Nanobody mutations against a Holliday junction resolvase

The target is the Holliday junction resolvase from Desulfosporosinus: MLITISGRPIPAVRMTGRGKYVKPEAARYLAYKEQIGWLALSQTKEPIINPVSVNVKVFLHGKSSLMGNDGDVDNYLKSALDGCNKIVWLDDRQVNKATVEKIPCRHAKDERMEIEVLEVGE

The starting nanobody, numbered sequentially rather than by an antibody scheme: EVQLVESGGGLVQAGGSLRLFCAASGFTVSSYSMAWLRQAPGKRREWVALILANGIIRYADSVKDRFTISRDNAKNTVSLQMNSLKPEDTAIYFCARRRGLPNVLWGQGTQVTVSS

Predicted complex (target, then binder):
Amino acid sequence: MLITISGRPIPAVRMTGRGKYVKPEAARYLAYKEQIGWLALSQTKEPIINPVSVNVKVFLHGKSSLMGNDGDVDNYLKSALDGCNKIVWLDDRQVNKATVEKIPCRHAKDERMEIEVLEVGE
Amino acid sequence: EVQLVESGGGLVQAGGSLRLFCAASGFTVSSYSMAWLRQAPGKRREWVALILANGIIRYADSVKDRFTISRDNAKNTVSLQMNSLKPEDTAIYFCARRRGLPNVLWGQGTQVTVSS
């Protein structure tokens, strides 16, 4: 299964411990997570119950993509996992292996996240 | 009784416009993530647009700058303005609400046909 999310990838942001104030970057993350969920719903009839392997590629344009001016790879991975959770699989504990890679792209229109999900087993 | 009912579909020439409506009953649209999805013959259901409870909007690249999702809280409706329609926009369009997983509420759909 391959889920492709067009547009600039948004890394996960930690919510404040108070929970009563939503910063702009947290609002963008919540919207992105919801977008991933809707895209996953369009491709998934029911959650996978077996273990899965997840490969994430984030395509980023410009000098910020590889210079560390954007989010960390682990926060991009968290965005992908949070968006798929309870849609593509029932629980994140089913993810036995996960990879994430930042990939430079030449044009802003090529910015995207690709989430590949492989069911582990026979 | 909780339901979504889509309307406004029909036959339109390429380059034309349509406005779809999604009427909600039994809940308040502004309290949920609402989305439009579409399904062309022989294809998987494809996400088109979303509007979050906090008002944030996102679009699929294939419809960006041509389609506009909006919400009317007084009428408890979500709508999709579709401009510059193309034959590849031909599909059944569904309104959907997410209440957490797996509890997606779907409408019955409305047919949009774009002739070349």
């Amino acid at each position: 299964m391959l889920i492709t999310i067009s547009g600039r990838p948004i890394p996960a942001v930690r919510m404040t411990g108070r929970g009563k104030y939503v910063k702009p970057e947290a609002a963008r993350y919540l919207a992105y997570k919801e977008q991933i969920g809707w895209l996953a719903l369009s491709q998934t009839k029911e959650p996978i119950i077996n273990p899965v392997s997840v490969n994430v590629k984030v395509f980023l344009h410009g000098k910020s993509s590889l210079m560390g001016n954007d989010g960390d790879v682990d926060n991009y991975l968290k965005s992908a996992l949070d968006g798929c959770n309870k849609i593509v699989w029932l629980d994140d504990r089913q993810v036995n292996k996960a990879t994430v890679e930042k990939i430079p792209c030449r044009h802003a229109k090529d910015e995207r996240m690709e989430i590949e999900v492989l069911e582990v087993g026979e | 009784e909780v339901q979504l009912v889509e309307s406004g579909g029909g036959l339109v020439q390429a380059g034309g416009s349509l406005r779809l409506f999604c009427a909600a009953s039994g809940f308040t649209v502004s309290s949920y993530s609402m989305a439009w999805l579409r399904q062309a013959p022989g294809k998987r259901r494809e996400w088109v647009a979303l509007i979050l409870a906090n008002g944030i909007i996102r679009y699929a690249d294939s419809v960006k700058d041509r389609f506009t999702i909006s919400r009317d809280n007084a009428k408890n409706t979500v709508s999709l303005q579709m401009n510059s329609l193309k034959p590849e926009d031909t599909a059944i369009y569904f309104c959907a609400r997410r209440r957490g997983l797996p509890n997606v509420l779907w409408g019955q759909g409305t047919q949009v046909t774009v002739s070349s």

All structures and binding effects here are computed, not measured.

The first variant changes the binder by p.Ser33Phe and p.Ala35Val in CDR1 and p.Leu50Ile in CDR2. As I read the prediction, this is a large loss for binding relative to the parent, meaning the best design so far. In the parent, all three positions touch target Trp38, Ser33 through a hydrogen bond. Ser33 and Leu50 also meet target Glu34, and Leu50 reaches target Gln35. The variant has no reliably modelled complex. Crowding around Trp38 is plausible, but no single mutation can be blamed.

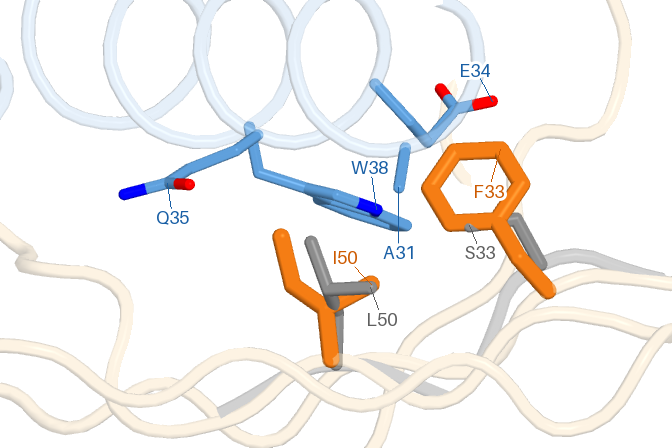
Binder p.Leu50Ile and p.Ser33Phe are laid onto the parent's pose, with old side chains gray, new ones orange, and target Ala31, Glu34, Gln35 and Trp38 blue. Only one of the repeated predictions is pictured each time, with dashes for its possible hydrogen bonds; the text goes by what most predictions agree on, which may be fewer bonds.

The pair p.Ala35Trp and p.Arg97Met, in the binder's CDR1 and CDR3, is predicted to strongly disfavor binding. Ala35 rests its methyl group against target Trp38, which Arg97 only grazes. The variant cannot be placed with confidence, perhaps because an indole ring does not fit where the methyl sat. The parent stays.

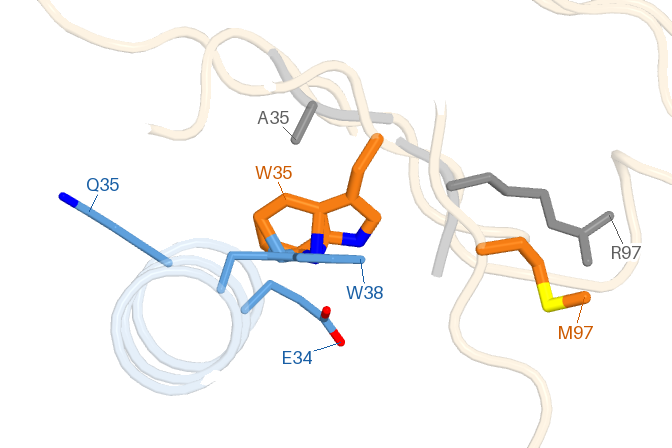
Binder p.Ala35Trp and p.Arg97Met appear with target Glu34, Gln35 and Trp38.

With p.Leu101Gln in CDR3, the binder is expected to rank alongside the parent. Leucine lies against target Lys86 and Ile87, whereas the polar glutamine finds no lasting partner. This suggests that the leucine's contacts contribute little. The mutation is not kept.

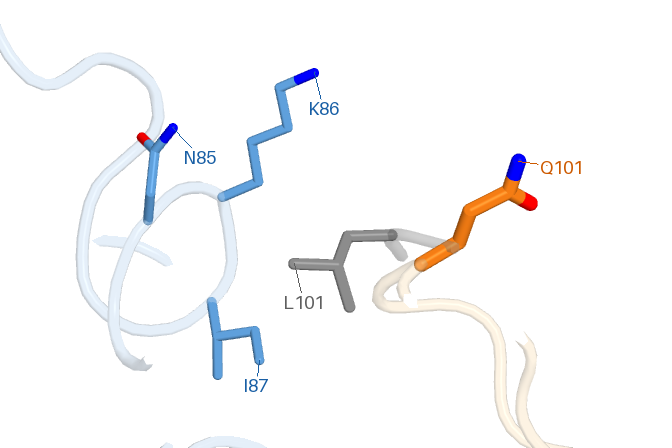
Binder p.Leu101Gln appears with target Asn85, Lys86 and Ile87.

For p.Pro102Arg in CDR3, the computed consequence for complex formation is essentially no difference. Proline has no persistent contact, while arginine reaches target Leu41, Pro47, Lys86 and Ile87 and hydrogen bonds to the Lys86 backbone. Elsewhere, binder Ser33 and Leu50 let go of target Trp38, and binder Ile56 leaves target Ala31. The gains and losses may cancel, and the parent is retained.

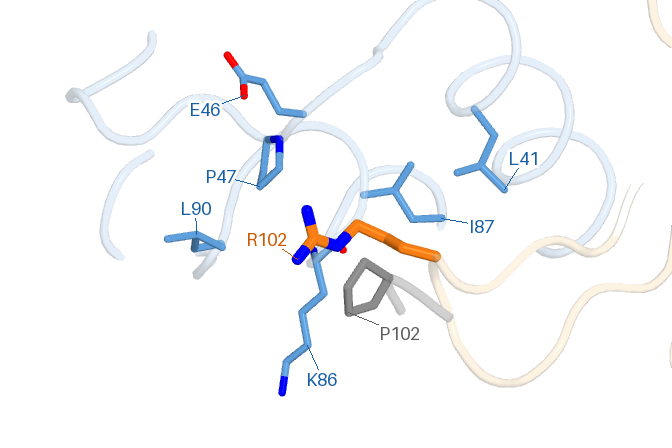
Binder p.Pro102Arg appears with target Leu41, Glu46, Pro47, Lys86 and Ile87.

With p.Ala35His and p.Leu101Val, the binder is predicted to grip the target far worse. In the parent, Ala35 touches target Trp38, and Leu101 touches target Lys86 and Ile87; the variant yields no dependable structure for comparison. Since position 101 has already tolerated glutamine, the larger side chain at 35 is the likelier cause. Both mutations are dropped.

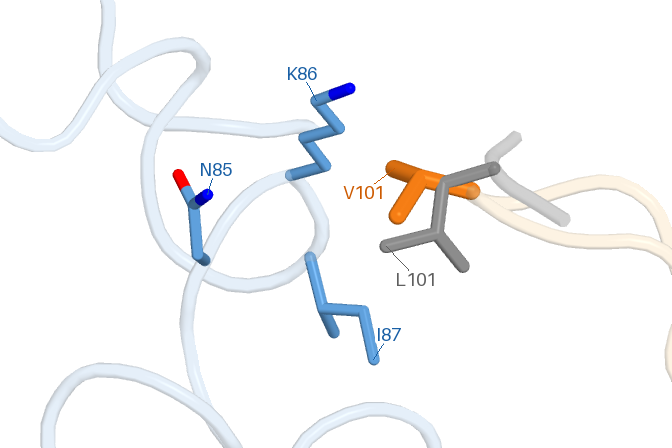
Binder p.Leu101Val appears with target Asn85, Lys86 and Ile87.

Next come p.Ala35Ile, p.Leu52Phe and p.Arg98Asp, one in each CDR. The way I see it, they are a large predicted loss for binding. In the parent, Ala35 meets target Trp38, Leu52 meets target Ala31 and Glu34, and Arg98 forms a salt bridge with Glu34 while lying against target Trp38 and Leu41. No trustworthy arrangement emerges for the variant. Aspartate could repel Glu34, and either larger side chain could crowd the target helix, but these effects cannot be separated. The parent stays.

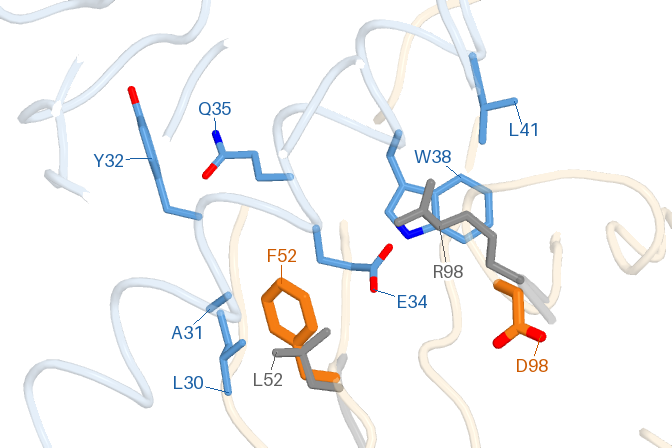
Binder p.Arg98Asp and p.Leu52Phe are laid onto the parent's pose beside target Ala31, Glu34, Trp38 and Leu41.

Together, p.Ala35Trp and p.Leu52Val in the binder's CDR1 and CDR2 strongly disfavor binding in the computation. The original residues touch target Trp38 and target Ala31 and Glu34, respectively, and the variant's placement is too uncertain to assign new contacts. Every variant that enlarges Ala35 fares this way, which suggests a tight space beside Trp38, although that position is never changed alone. This pair is set aside.

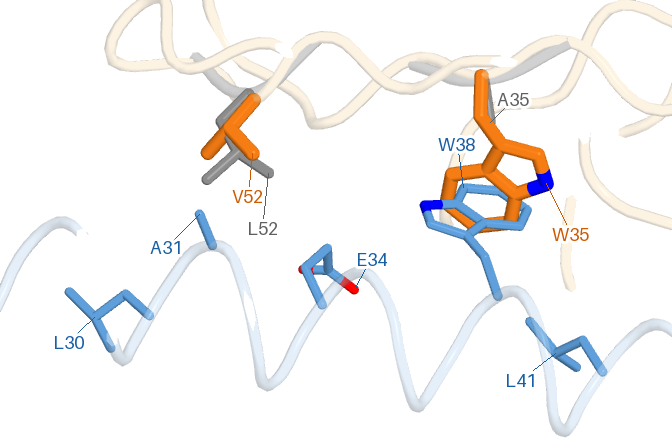
Binder p.Ala35Trp and p.Leu52Val are laid onto the parent's pose beside target Ala31, Glu34, Trp38 and Leu41.

With p.Ser33Asp, p.Leu50Pro and the CDR3 mutation p.Ala96Ile, the binder's predicted rank is level with the parent's. Asp33 loses the serine's contacts with target Glu34 and Trp38. Pro50 gives up target Glu34 and Gln35 but keeps Trp38, which Ile96 touches just as alanine does. The whole binder shifts: framework Leu37 and Arg45 gain contacts with target Leu41, and Arg45 settles against target Ser42, while binder Trp47 leaves target Gln35 and binder Ile56 leaves target Ala27 and Ala31. The shift apparently trades contacts of similar worth, and the parent is unchanged.

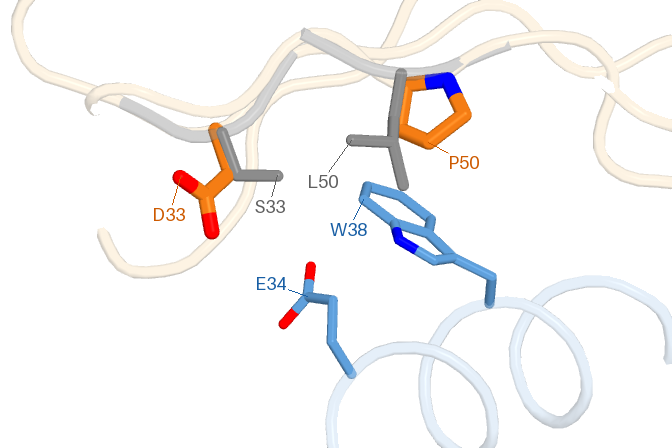
Binder p.Leu50Pro and p.Ser33Asp appear with target Glu34 and Trp38, the parent laid onto the new pose.

For p.Leu52Val alone, the computed consequence for complex formation is a large gain. Valine touches target Ala31 and Glu34, as leucine does, so the contacts do not explain the result. A shorter, beta-branched side chain may simply sit more comfortably against the helix. The result also points to p.Ala35Trp as the liability when the two were paired. This variant becomes the parent.

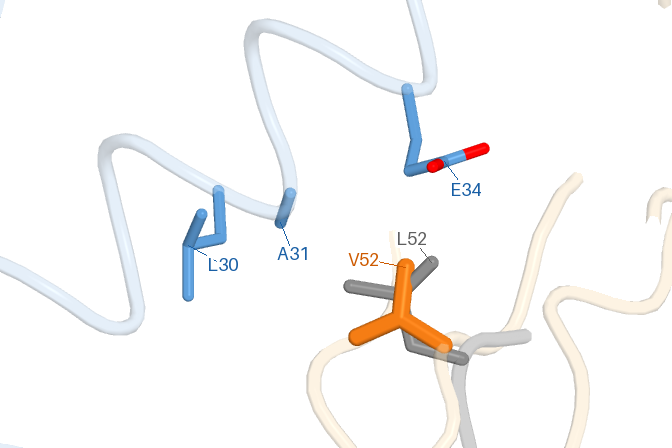
Binder p.Leu52Val appears with target Leu30, Ala31 and Glu34.

With p.Leu101Phe and p.Pro102Lys, the modelled grip on the target is about the same. Phenylalanine preserves the leucine's contact with target Lys86. Pro102 only brushes that residue, and lysine does little more, skimming target Leu41, Pro47 and Lys86. Binder Arg98 gains contact with target Gly37 and a hydrogen bond to the target Glu34 backbone, without evident benefit. Neither mutation is carried forward.

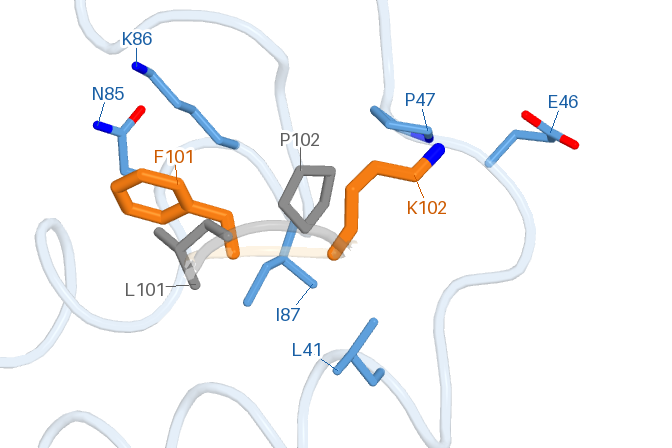
Binder p.Leu101Phe and p.Pro102Lys appear with target Leu41, Pro47, Lys86 and Ile87.

Now consider p.Leu101Pro with p.Pro102Arg. As I read the computation, this is a gain for binding. Pro101 touches target Ile87 in addition to Lys86. Arg102 replaces a glancing contact by lying along target Leu41, Pro47, Lys86 and Ile87 and hydrogen bonding to the backbone of target Lys45 and Ile87. Arginine can suit such loops because its long chain packs while its guanidinium group donates hydrogen bonds to exposed carbonyls. Binder Arg98 and Trp106 gain target Gly37 and Trp38, respectively, and binder Val104 loses target Leu41. Since p.Pro102Arg alone is neutral in the starting design, any benefit from it may depend on Pro101 or Val52. Both mutations enter the parent.

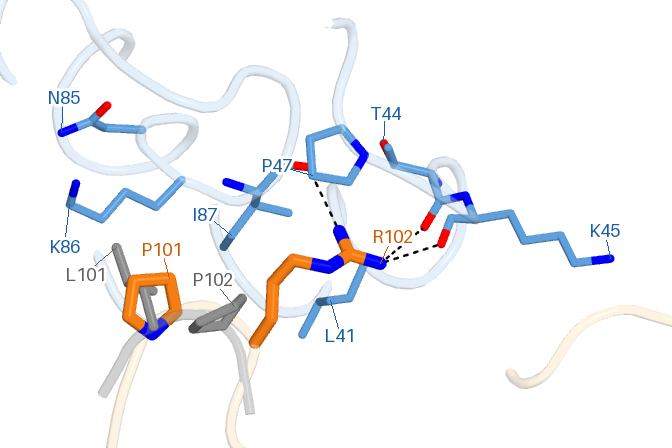
Binder p.Pro102Arg and p.Leu101Pro appear with target Leu41, Lys45, Pro47, Lys86 and Ile87.

The mutation p.Tyr59Ile, within the binder's CDR2, has a neutral predicted influence on binding. Tyrosine makes only marginal contact with target Gln35, and isoleucine has no consistent contact, so this position seems peripheral. The parent keeps its tyrosine.

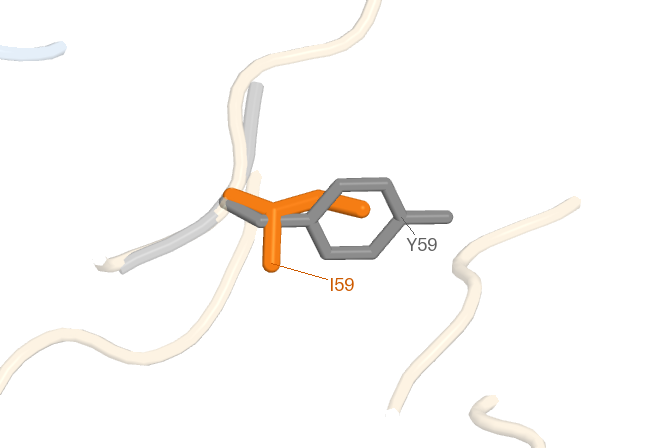
Binder p.Tyr59Ile appears with no target residue near enough to draw.

With p.Ser33Phe and p.Pro101Glu, the binder is expected to rank about even with the parent. Phe33 loses the serine's hydrogen bond to target Glu34 but rests against that residue and target Leu30. Glu101 retains the proline's contacts with target Lys86 and Ile87. Binder Arg102 gains target Glu46, while binder Trp47 and Val52 lose target Leu39 and Glu34, respectively. Position 33 thus appears able to take a ring in this setting. The parent stays.

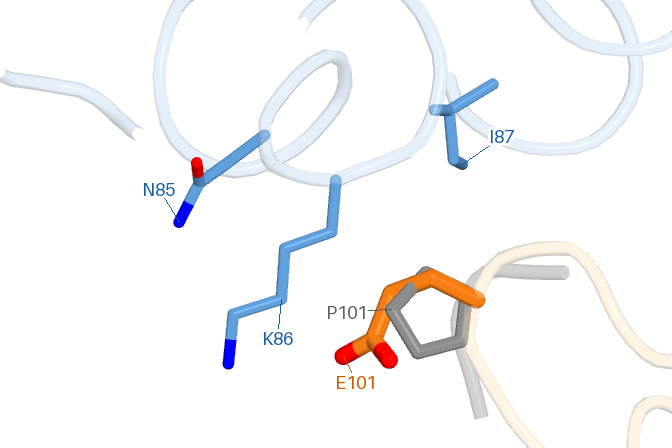
Binder p.Pro101Glu appears with target Asn85, Lys86 and Ile87.

For p.Pro101Tyr with p.Arg102Pro, the predicted consequence for complex formation is a loss. Tyr101 keeps target Lys86 and exchanges target Ile87 for Pro47, but Pro102 retains none of the arginine's packing or backbone hydrogen bonds. Binder Arg98 and Trp106 also lose target Gly37 and Trp38, although binder Ser33 and Val104 regain target Trp38 and Leu41. Given the tolerance of position 101, removal of the arginine is the more probable cause. The variant is discarded.

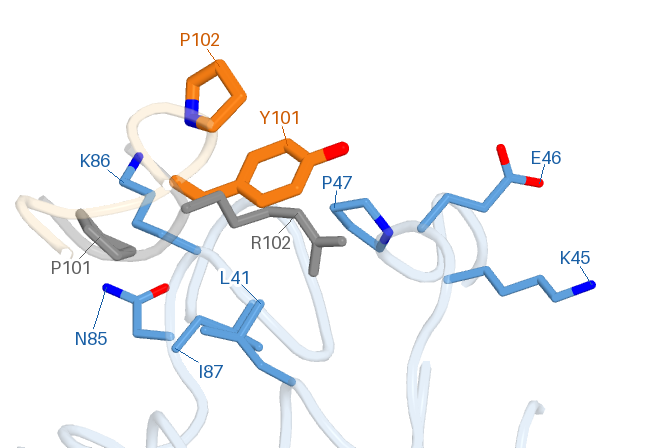
Binder p.Arg102Pro and p.Pro101Tyr appear with target Leu41, Lys45, Pro47, Lys86 and Ile87.

With p.Arg98Gly, the binder is computed to grip the target far worse. Arginine supplies the salt bridge to target Glu34 and lies against target Gly37 and Trp38, whereas glycine scarcely reaches Trp38. Binder Pro101 picks up target Leu41, but it and Arg102 lose target Lys86, and binder Ser33 no longer packs against Glu34. This single mutation isolates the importance of Arg98, which probably reflects charge pairing, packing and a less flexible CDR3. The arginine stays.

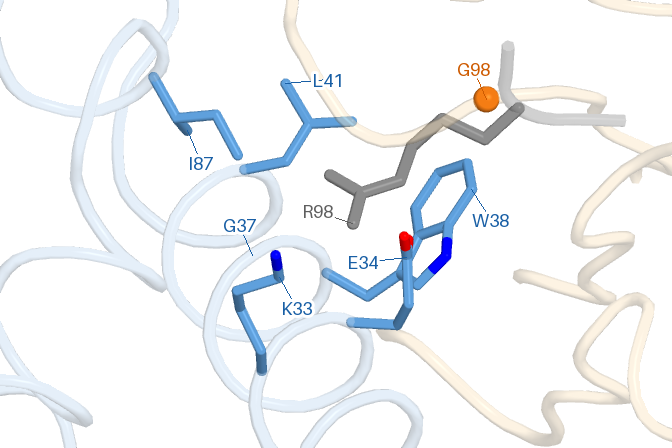
Binder p.Arg98Gly appears with target Glu34, Gly37, Trp38 and Leu41.

Take p.Ser33Asp in CDR1 together with p.Asn54Ser and p.Arg58His in CDR2. The way I see it, this is a predicted gain for binding. Asp33 still touches target Glu34 but replaces a hydrogen bond with a close approach of like charges, normally unfavorable. Ser54, like asparagine, only grazes target Ala27. His58 keeps the arginine's contacts with target Ala31 and Gln35, including the Gln35 hydrogen bond, but loses target Tyr32. The backbone of binder Trp47 gains a hydrogen bond to target Ser42, and binder Arg102 trades target Lys86 for Glu46. Binder Arg98 and Pro101 lose target Gly37 and Ile87, respectively. These mixed changes do not clearly explain the gain, and no one mutation can take credit. All three are kept.

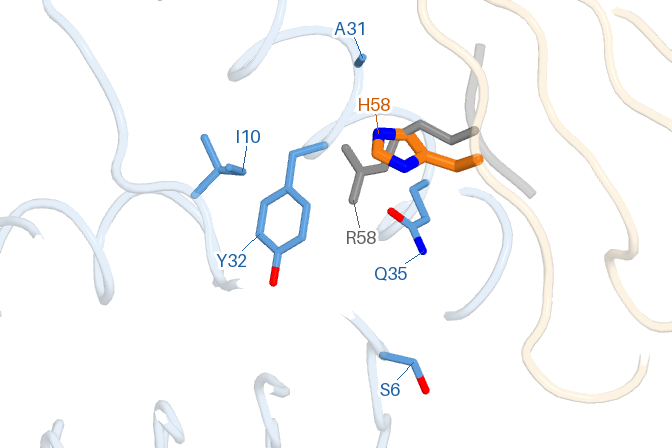
Binder p.Arg58His appears with target Ala31, Tyr32 and Gln35.

The best design overall carries p.Ser33Asp, p.Leu52Val, p.Asn54Ser, p.Arg58His, p.Leu101Pro and p.Pro102Arg. It has a confidently modelled interface and is predicted to bind far better than the starting nanobody.

Its sequence is: EVQLVESGGGLVQAGGSLRLFCAASGFTVSSYDMAWLRQAPGKRREWVALIVASGIIHYADSVKDRFTISRDNAKNTVSLQMNSLKPEDTAIYFCARRRGPRNVLWGQGTQVTVSS

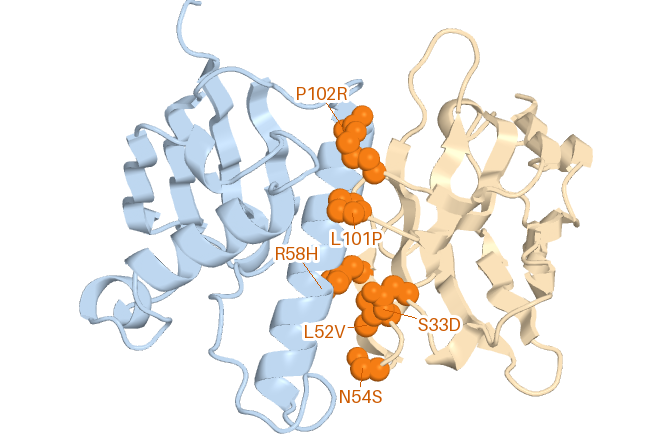
The whole final complex has the target in pale blue, the binder in pale orange, and side chains that differ from the start as orange spheres.

The predictions favor a binder that surrounds target Trp38 with nonpolar side chains, here Ala35, Leu37, Trp47, Ala96 and Val104, and pairs target Glu34 with an arginine at binder position 98. Along the same target helix, they prefer valine to leucine at binder position 52, while binder Leu50 covers Glu34 and Gln35 and either histidine or arginine at 58 hydrogen bonds to Gln35. At the target loops around Lys45 and Ile87, they favor a binder arginine at 102 that reaches the backbone, at least in the company of Val52 and Pro101.

Binder positions 33, 59 and 101 appear more forgiving. The predictions argue against removing Arg98, against returning Arg102 to proline, and against enlarging Ala35, although the last two warnings rest on combined mutations.